# A minibinder against a discoidin I-like protein from Branchiostoma floridae

The target is EGF-like repeat and discoidin I-like domain-containing protein 3 from the lancelet Branchiostoma floridae. The sequence shown may be a single domain of it.

Target sequence: MESGAIPDGHITASTTHPDCATSKARPHSLEESLTSQGGWAGAWCAAHPLNTNQWLQVDVGAETTVAGVITQGRSSDTYLQRVTSYKLRFSRDGSTWSTYLDKLGREKVFSGNTDQDTEVRHLLDPLVTARYVRFWPQTWTGHISMRVEVLGQDCTGD

The binder is a helical miniprotein of 69 residues.

Starting design: MIEELIELLEEFEREAKDDPSARLVAKSHRDTYREILKQRPGSKKYERRVAGLIADIRLSLAYLRRKNQ

Predicted complex (target, then binder):
């Protein structure tokens, strides 16, 4: 398996809560001890207001065939926060976006996380060629907080 | 602490009733509350989770009130 590490500057968001950081959106990021320093939370978390206009964007570095996604909730036994359903948007250029559709031509709603740490994986059929992937939370428990991964065609195995 | 949490939940739900975005937030808080109730009352985990949700609702409520000005 290739290293799945995406440089911190390649993960951006609509907003980020002061206790959180987009660099913590990586799978299996851990919540740190409580300190006065920001960015200690074990996930990316949106800032207030919490609404369906929040998003987390992954730049995979080049146009690639996206085969799927993985999500986790916030790495915390105290803060029960997770995205429970979301949509996906894709872009080749960062400006023109397409929303992933279901078989009836409606925007696909993916089931998200039901606990804090279990990875939930979705494979895409059809596959999508894109460079930018936006996770677009629709429902959540506690707060809009998530850890994510984008699976390229080579990352799903041969 | 549980009494304060319940009062804040209900207060937020009342103020959010006519705002679809705020209703989603209210539902998320209520869902977390239900999950907390699965823990043994008085345990350290229960108390931390109650305190965390109180803080979250207070922030949500402050934002909602600014929006409504």
């Amino acid at each position: 398996m290739e290293s799945g590490a995406i440089p911190d500057g390649h993960i951006t968001a609509s907003t980020t809560h002061p206790d959180c950081a987009t660099s913590k959106a990586r799978p299996h990021s851990l919540e740190e001890s409580l300190t006065s320093q920001g960015g200690w939370a074990g996930a990316w978390c949106a800032a207030h207001p919490l609404n369906t206009n929040q998003w987390l964007q992954v730049d995979v570095g080049a146009e690639t065939t996206v085969a799927g996604v993985i999500t986790q909730g916030r790495s915390s036994d105290t803060y029960l926060q997770r995205v429970t359903s979301y949509k996906l948007r894709f872009s080749r250029d960062g400006s023109t976006w397409s929303t992933y559709l279901d078989k009836l031509g409606r925007e696909k709603v993916f089931s998200g996380n039901t606990d804090q740490d279990t990875e939930v994986r979705h494979l895409l059929d059809p596959l999508v060629t894109a460079r930018y992937v936006r996770f677009w939370p629709q429902t959540w428990t506690g707060h809009i907080s998530m850890r994510v991964e984008v699976l390229g065609q080579d990352c799903t195995g041969d | 602490m549980i009494e304060e949490l319940i009062e804040l939940l209900e207060e937020f739900e009342r103020e959010a009733k006519d705002d679809p975005s705020a209703r989603l937030v209210a539902k998320s808080h209520r869902d977390t509350y239900r999950e907390i109730l699965k823990q043994r009352p008085g345990s350290k985990k229960y108390e931390r989770r109650v305190a965390g949700l109180i803080a979250d609702i207070r922030l949500s409520l402050a934002y909602l009130r600014r929006k409504n000005q």

The target's site consists mostly of loops, which carry His17, Asp19, His48 to Thr52, Arg74, Asp77 to Gln81, Gly142 and His143. Strands add Arg82 and Gln138 to Thr141. The binder faces this surface with its helices 2 and 3.

Every structure and binding effect here comes from computation, with nothing measured. Each step makes one substitution in the binder and is compared with the best design so far.

## Near the target's His48 and Trp140

Q: Does Ser60 to Phe reduce the binder's predicted affinity for the target?

A: Yes, it seems to decrease. Ser60, on helix 3, only grazes the target's His48. With phenylalanine there, the complex cannot be modelled reliably, so the new contacts are unknown. The ring may need more room than the position offers. Ser60 stays.

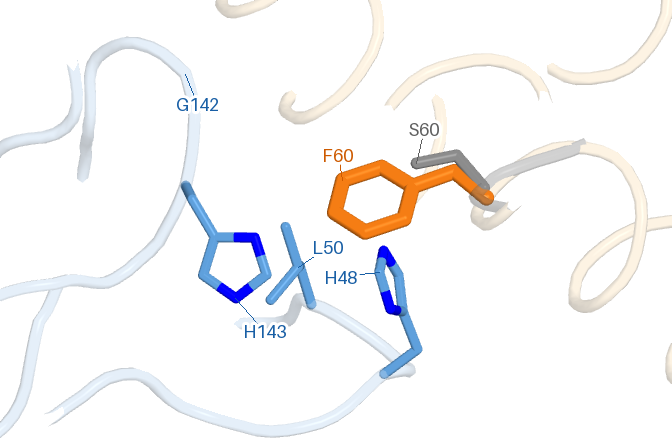
Ser60 to Phe, overlaid on the earlier design's pose near the target's His48, Leu50 and His143, with the old side chain gray, the new one orange and target residues blue. In every panel, a dashed line is a polar contact in that particular model; the text follows the consensus of the predictions, so the two can differ.

Q: Does Leu24 to Tyr weaken or strengthen binding?

A: It is predicted to weaken it. Leu24, on helix 2, rests against the target's Trp140. An aromatic ring might seem a natural partner for tryptophan, but the variant has no dependable placement on the target. Perhaps the rigid ring cannot fit where leucine does. Leucine is retained.

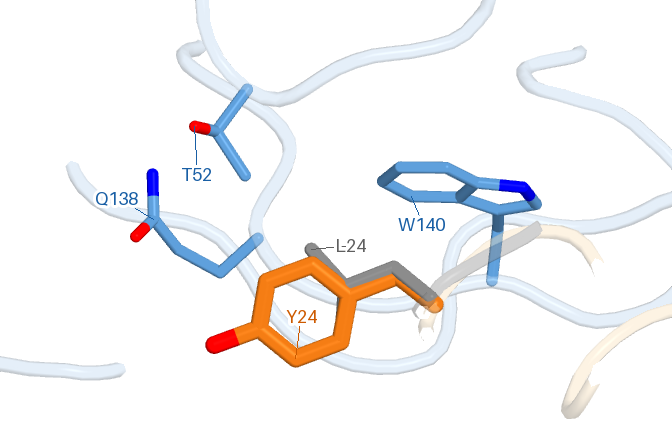
Leu24 to Tyr, overlaid on the earlier pose beside the target's Thr52, Gln138 and Trp140.

Q: Would the Leu59 to Glu variant hurt the binder's grip?

A: No, it is expected to improve it greatly. Leu59, on helix 3, makes only glancing contact with the target's His48, whereas glutamate hydrogen bonds to both His17 and His48. A carboxylate is a good acceptor for histidine NH groups, which probably explains the gain. The binder's Thr32 also picks up a hydrogen bond to the backbone of the target's Leu80. Glu59 is carried forward.

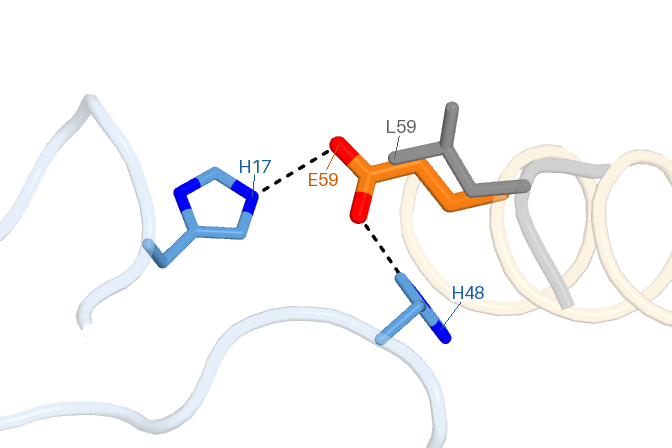
Leu59 to Glu, with the target's His17 and His48.

## Along the target's Asp77 to Arg82 stretch and nearby histidines

Q: Good or bad for binding: Asp56 to Gln?

A: Bad, by prediction. Asp56, on helix 3, hydrogen bonds to the target's Gln81. Glutamine keeps that bond and adds one to the backbone of Gly142, while the binder's Thr32 loses its bond to Leu80. These contacts do not clearly explain the decline, and they show that a new hydrogen bond guarantees nothing. The substitution is dropped.

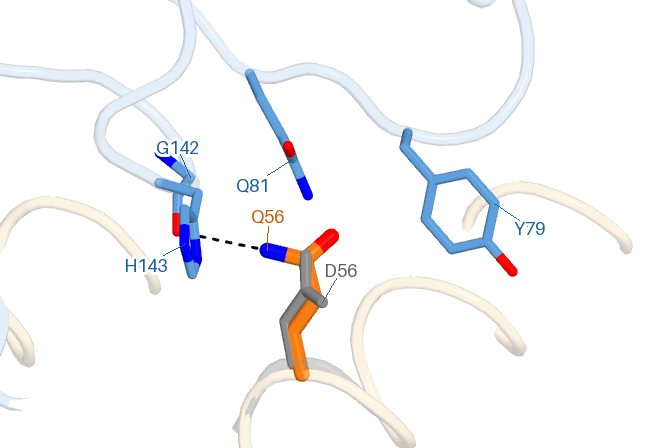
Asp56 to Gln, with the target's Tyr79, Gln81, Gly142 and His143.

Q: Is binding impaired by Arg49 to Met?

A: Yes, predicted binding is severely impaired. Arg49, on helix 3, forms a salt bridge with the target's Asp77, hydrogen bonds to its backbone and lies along Thr78 and Leu80. Methionine keeps only the Leu80 contact. The binder also loses the salt bridge from Lys45 to Asp77 and the bond from Thr32 to Leu80. Methionine can mimic arginine's hydrocarbon stem but not its charged tip, which appears to anchor this loop. Arg49 stays.

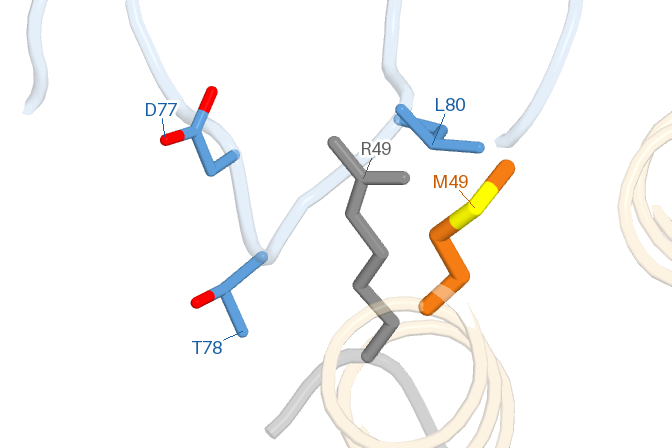
Arg49 to Met, with the target's Asp77, Thr78 and Leu80.

Q: Is there any binding benefit from Glu35 to Met?

A: None; it is a predicted liability. Glu35, on helix 2, touches the target's Leu80 and forms a salt bridge with Arg82. Methionine merely leans against Arg82, and the same Lys45 and Thr32 interactions disappear again. Leaving the target's arginine without its acidic partner is a likely cost, so Glu35 is kept.

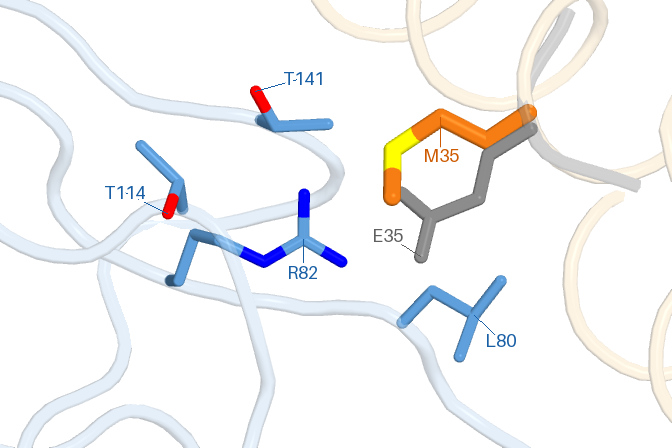
Glu35 to Met, with the target's Leu80, Arg82 and Thr141.

Q: Does Glu59 to Lys reduce the binder's affinity?

A: Yes, modelled affinity falls. Lysine gives up the hydrogen bonds to the target's His17 and His48 and forms a salt bridge with Asp19 instead. The binder's Lys45 loses its bridge to Asp77, and Thr32 touches Leu80 without bonding to it. The histidines seem to be the more valuable partners for this position, and Glu59 remains.

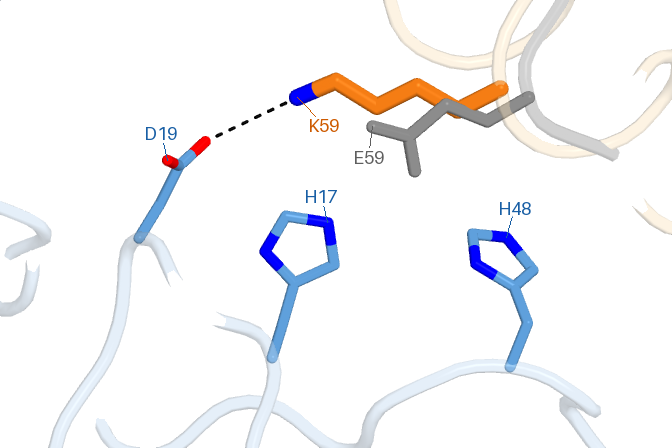
Glu59 to Lys, with the target's His17, Asp19 and His48.

## Around the target's Trp140 to His143 segment

Q: Does Ser28 to Glu weaken or strengthen binding?

A: It weakens predicted binding sharply. Ser28, on helix 2, nestles against the target's Trp140 and Thr141, and its backbone hydrogen bonds to the backbone of Gly142. The glutamate variant yields no trustworthy complex. Backbones this close probably leave little room for a longer side chain. Serine stays.

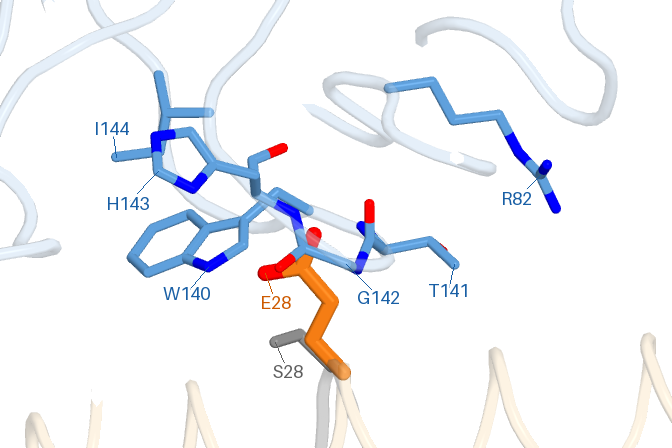
Ser28 to Glu, overlaid on the earlier pose by the target's Trp140, Thr141, Gly142 and His143.

Q: Would the Ser28 to Tyr variant hurt the binder's grip?

A: Yes, it is expected to weaken it badly. Serine's close fit against the target's Trp140 to Gly142 again gives way to an uncertain placement. Tyrosine is uncharged, so bulk looks like the problem it shares with glutamate. The variant is set aside.

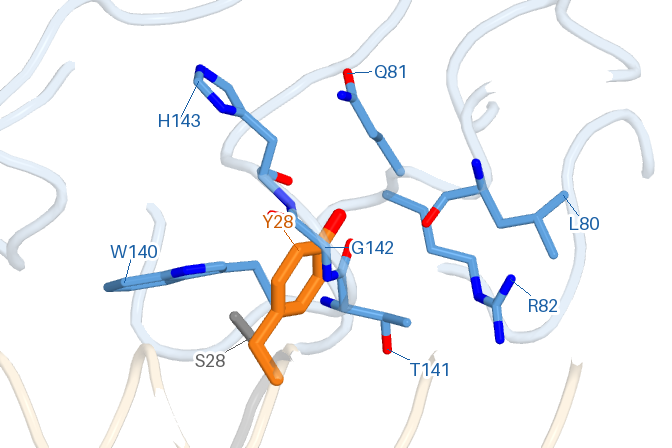
Ser28 to Tyr, overlaid on the earlier pose among the target's Leu80, Arg82 and Trp140 to His143.

Q: Good or bad for binding: Asp56 to Tyr?

A: Good, in the model. Aspartate reaches only the target's Gln81. Tyrosine settles among His17, Tyr79, Gln81 and His143 and hydrogen bonds to Arg74. A flat ring with a polar tip plausibly suits a patch that is both aromatic and polar. Tyr56 joins Glu59 in the best design so far.

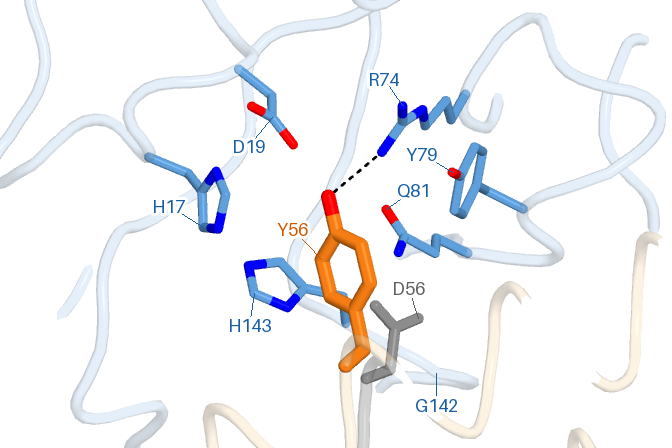
Asp56 to Tyr, with the target's His17, Arg74, Tyr79, Gln81 and His143.

Q: Is binding impaired by Leu24 to Phe?

A: Yes, heavily so in the prediction. Leucine lies against the target's Trp140, but with phenylalanine no binding arrangement emerges with confidence. Tyrosine also fared poorly here, which points to the ring itself more than to its hydroxyl. Phenylalanine is not adopted.

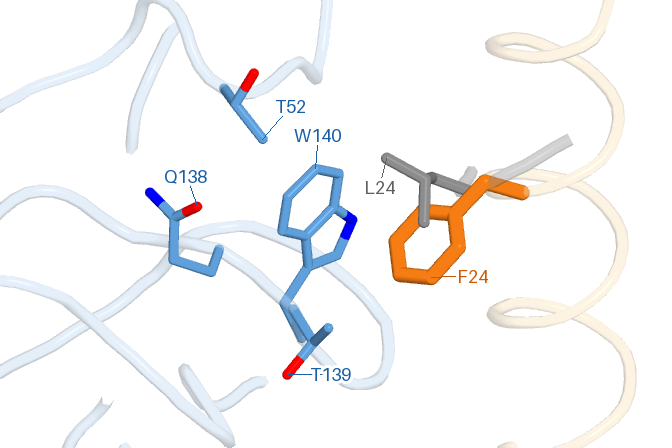
Leu24 to Phe, with the target's Thr52, Gln138, Thr139 and Trp140.

Q: Is there any binding benefit from Leu24 to Gln?

A: Yes, a predicted benefit. Glutamine preserves leucine's contact with the target's Trp140 and adds a hydrogen bond to the backbone of Gln138. Its slim, flexible chain apparently fits where the rings do not, and its amide can engage the strand. Gln24 is carried forward.

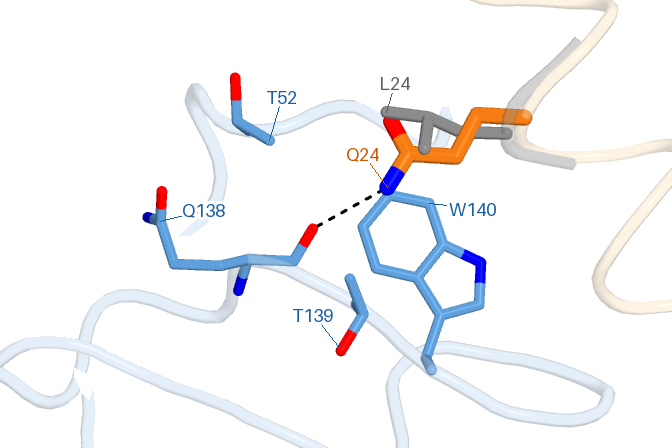
Leu24 to Gln, with the target's Gln138, Thr139 and Trp140.

Q: Does Tyr56 to Ile reduce the binder's affinity?

A: Yes, computed affinity drops steeply. In the best design so far, Tyr56 contacts the target's His17, Tyr79, Gln81 and His143 and hydrogen bonds to Asp19 as well as Arg74. Isoleucine touches only Gln81. The binder's Glu59 comes to rest against His17, and Thr32 loses its bond to Leu80. A branched, nonpolar side chain may sit awkwardly among these polar groups. Tyr56 stays.

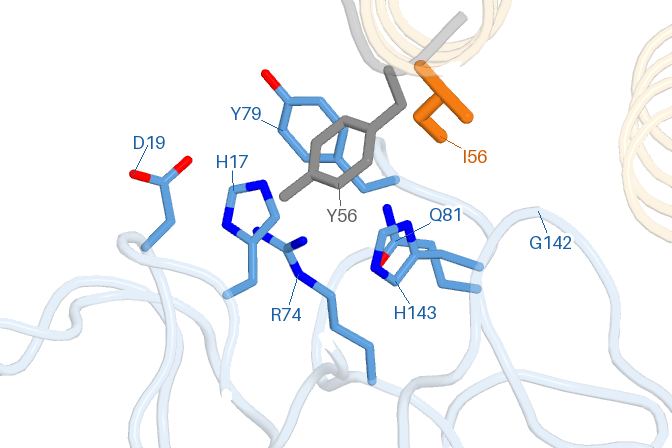
Tyr56 to Ile, with the target's His17, Asp19, Arg74, Tyr79, Gln81 and His143.

Q: Does Thr32 to Ala weaken or strengthen binding?

A: It strengthens predicted binding. Thr32, on helix 2, hydrogen bonds to the backbones of the target's Leu80 and Gly142. Alanine gives up both bonds and just brushes those residues and Thr141, while the binder's Asp31 gains contact with Thr141. Alanine favors helices, and its small size may let this one seat better. The result also cautions against blaming earlier declines on the lost Thr32 bond. Ala32 is carried forward.

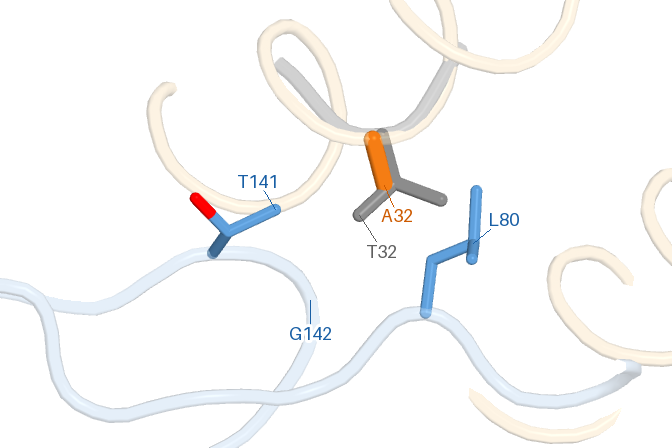
Thr32 to Ala, with the target's Leu80, Thr141 and Gly142.

## From the target's Pro49 across to Gly142 and Tyr79

Q: Would the Tyr63 to Met variant hurt the binder's grip?

A: No, modelled binding holds about steady. Tyr63, on helix 3, covers the target's His48 and Pro49, and methionine does the same. Nonpolar contact seems sufficient here, with no need for a ring. With nothing clearly gained, Tyr63 stays.

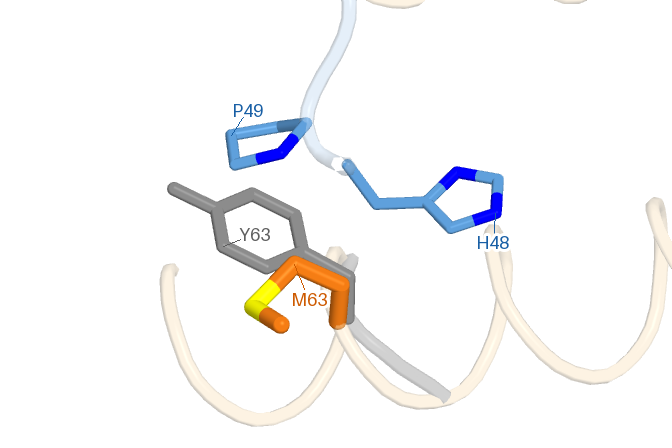
Tyr63 to Met, with the target's His48 and Pro49.

Q: Good or bad for binding: Tyr63 to Phe?

A: Neither, as far as the prediction shows. Phenylalanine keeps the contact with the target's His48 but loses Pro49, and the binder's Ser60 gains a hydrogen bond to His48. As with methionine, the hydroxyl appears dispensable. The best design so far keeps tyrosine.

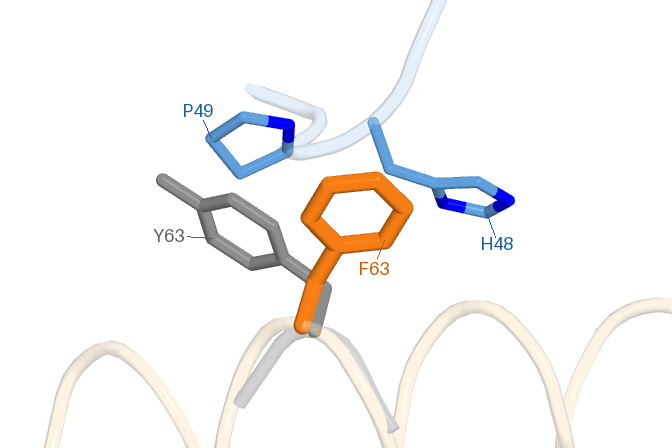
Tyr63 to Phe, with the target's His48 and Pro49.

Q: Is binding impaired by Ser28 to Thr?

A: Yes, predicted binding suffers greatly. Ser28 now hydrogen bonds to the target's Trp140, in addition to its close fit and its backbone bond to Gly142. Threonine keeps a hydroxyl, yet the variant cannot be placed with any certainty. Even one extra methyl group seems too much. Serine is retained.

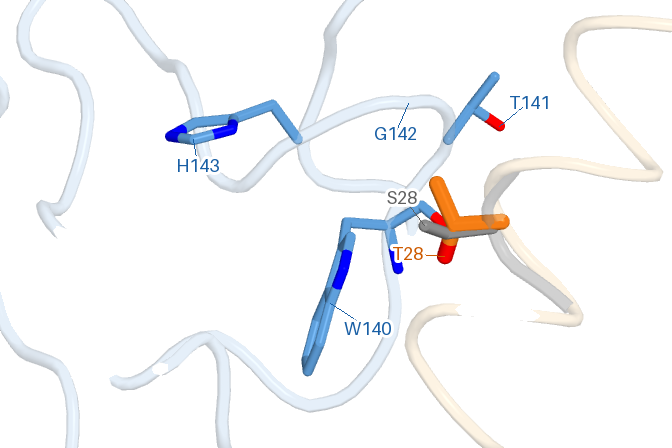
Ser28 to Thr, overlaid on the earlier pose by the target's Trp140, Thr141 and Gly142.

Q: Is there any binding benefit from Ser28 to Tyr, now that Gln24, Ala32 and Tyr56 are present?

A: None; it is again a large predicted liability. Serine's contacts with the target's Trp140, Thr141 and Gly142 give way to an unresolved complex. Shrinking the binder's neighboring residue 32 apparently makes no room for a ring. Ser28 stays.

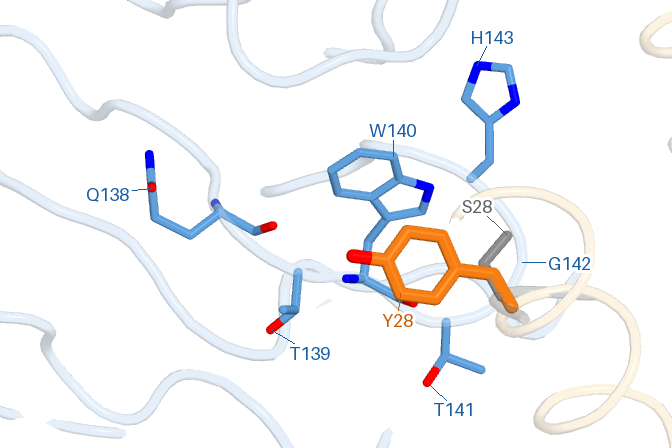
Ser28 to Tyr, overlaid on the earlier pose along the target's Gln138 to His143.

Q: Does Tyr56 to Gly reduce the binder's affinity?

A: No, predicted affinity seems roughly steady. Glycine makes no lasting contact with the target, giving up the ring's whole network, including the bonds to Asp19 and Arg74. The binder's Glu59 gains contact with His17, and Asp31 loses Thr141. The contacts do not explain why this costs so little. An ill-fitting side chain such as isoleucine may be worse than none, although that step was made before Ala32 was introduced. Tyr56 is kept, but it cannot be called essential.

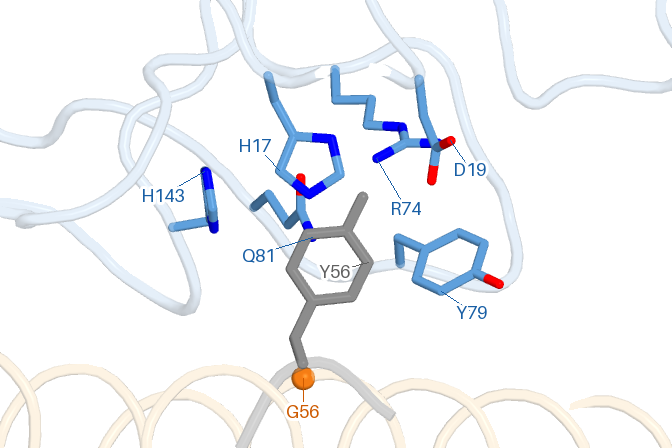
Tyr56 to Gly, with the target's His17, Asp19, Arg74, Tyr79, Gln81 and His143.

## The interface as a whole

The best design overall combines Leu24 to Gln, Thr32 to Ala, Asp56 to Tyr and Leu59 to Glu. It is predicted to bind far better than the starting design, and its interface is modelled with confidence.

Final design: MIEELIELLEEFEREAKDDPSARQVAKSHRDAYREILKQRPGSKKYERRVAGLIAYIRESLAYLRRKNQ

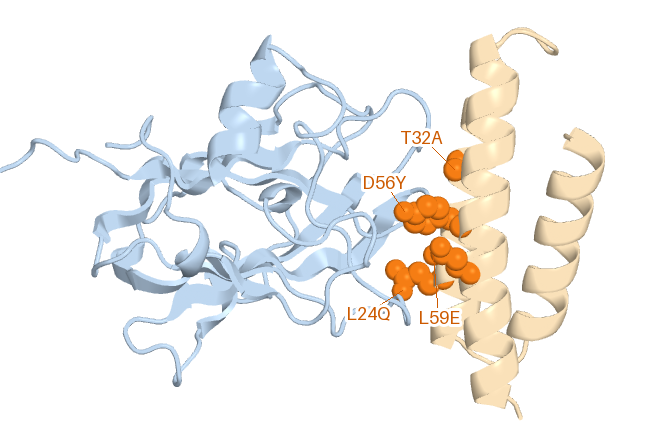
The final complex, with the target pale blue, the binder pale orange and the side chains that differ from the start as orange spheres.

On the binder's helix 2, the predictions favor a close approach to the target's Trp140 to Gly142. That means serine at 28, alanine over threonine at 32, and a flexible glutamine at 24 that reaches the backbone of Gln138. Glutamate at 35 pairs with the target's Arg82.

On helix 3, they favor arginine at 49 against the target's Asp77, and glutamate at 59 for His17 and His48. The binder's Lys45 and Arg48 also engage Asp77, and Val25 on helix 2 meets Leu50, but these positions are untested. Tyrosine at 56 is favored over aspartate and isoleucine, though glycine does about as well. Position 63 accepts tyrosine, phenylalanine or methionine.

The predictions argue against side chains larger than serine at 28, aromatic rings at 24, phenylalanine at 60, glutamine or isoleucine at 56, lysine at 59, and methionine in place of the charges at 35 and 49.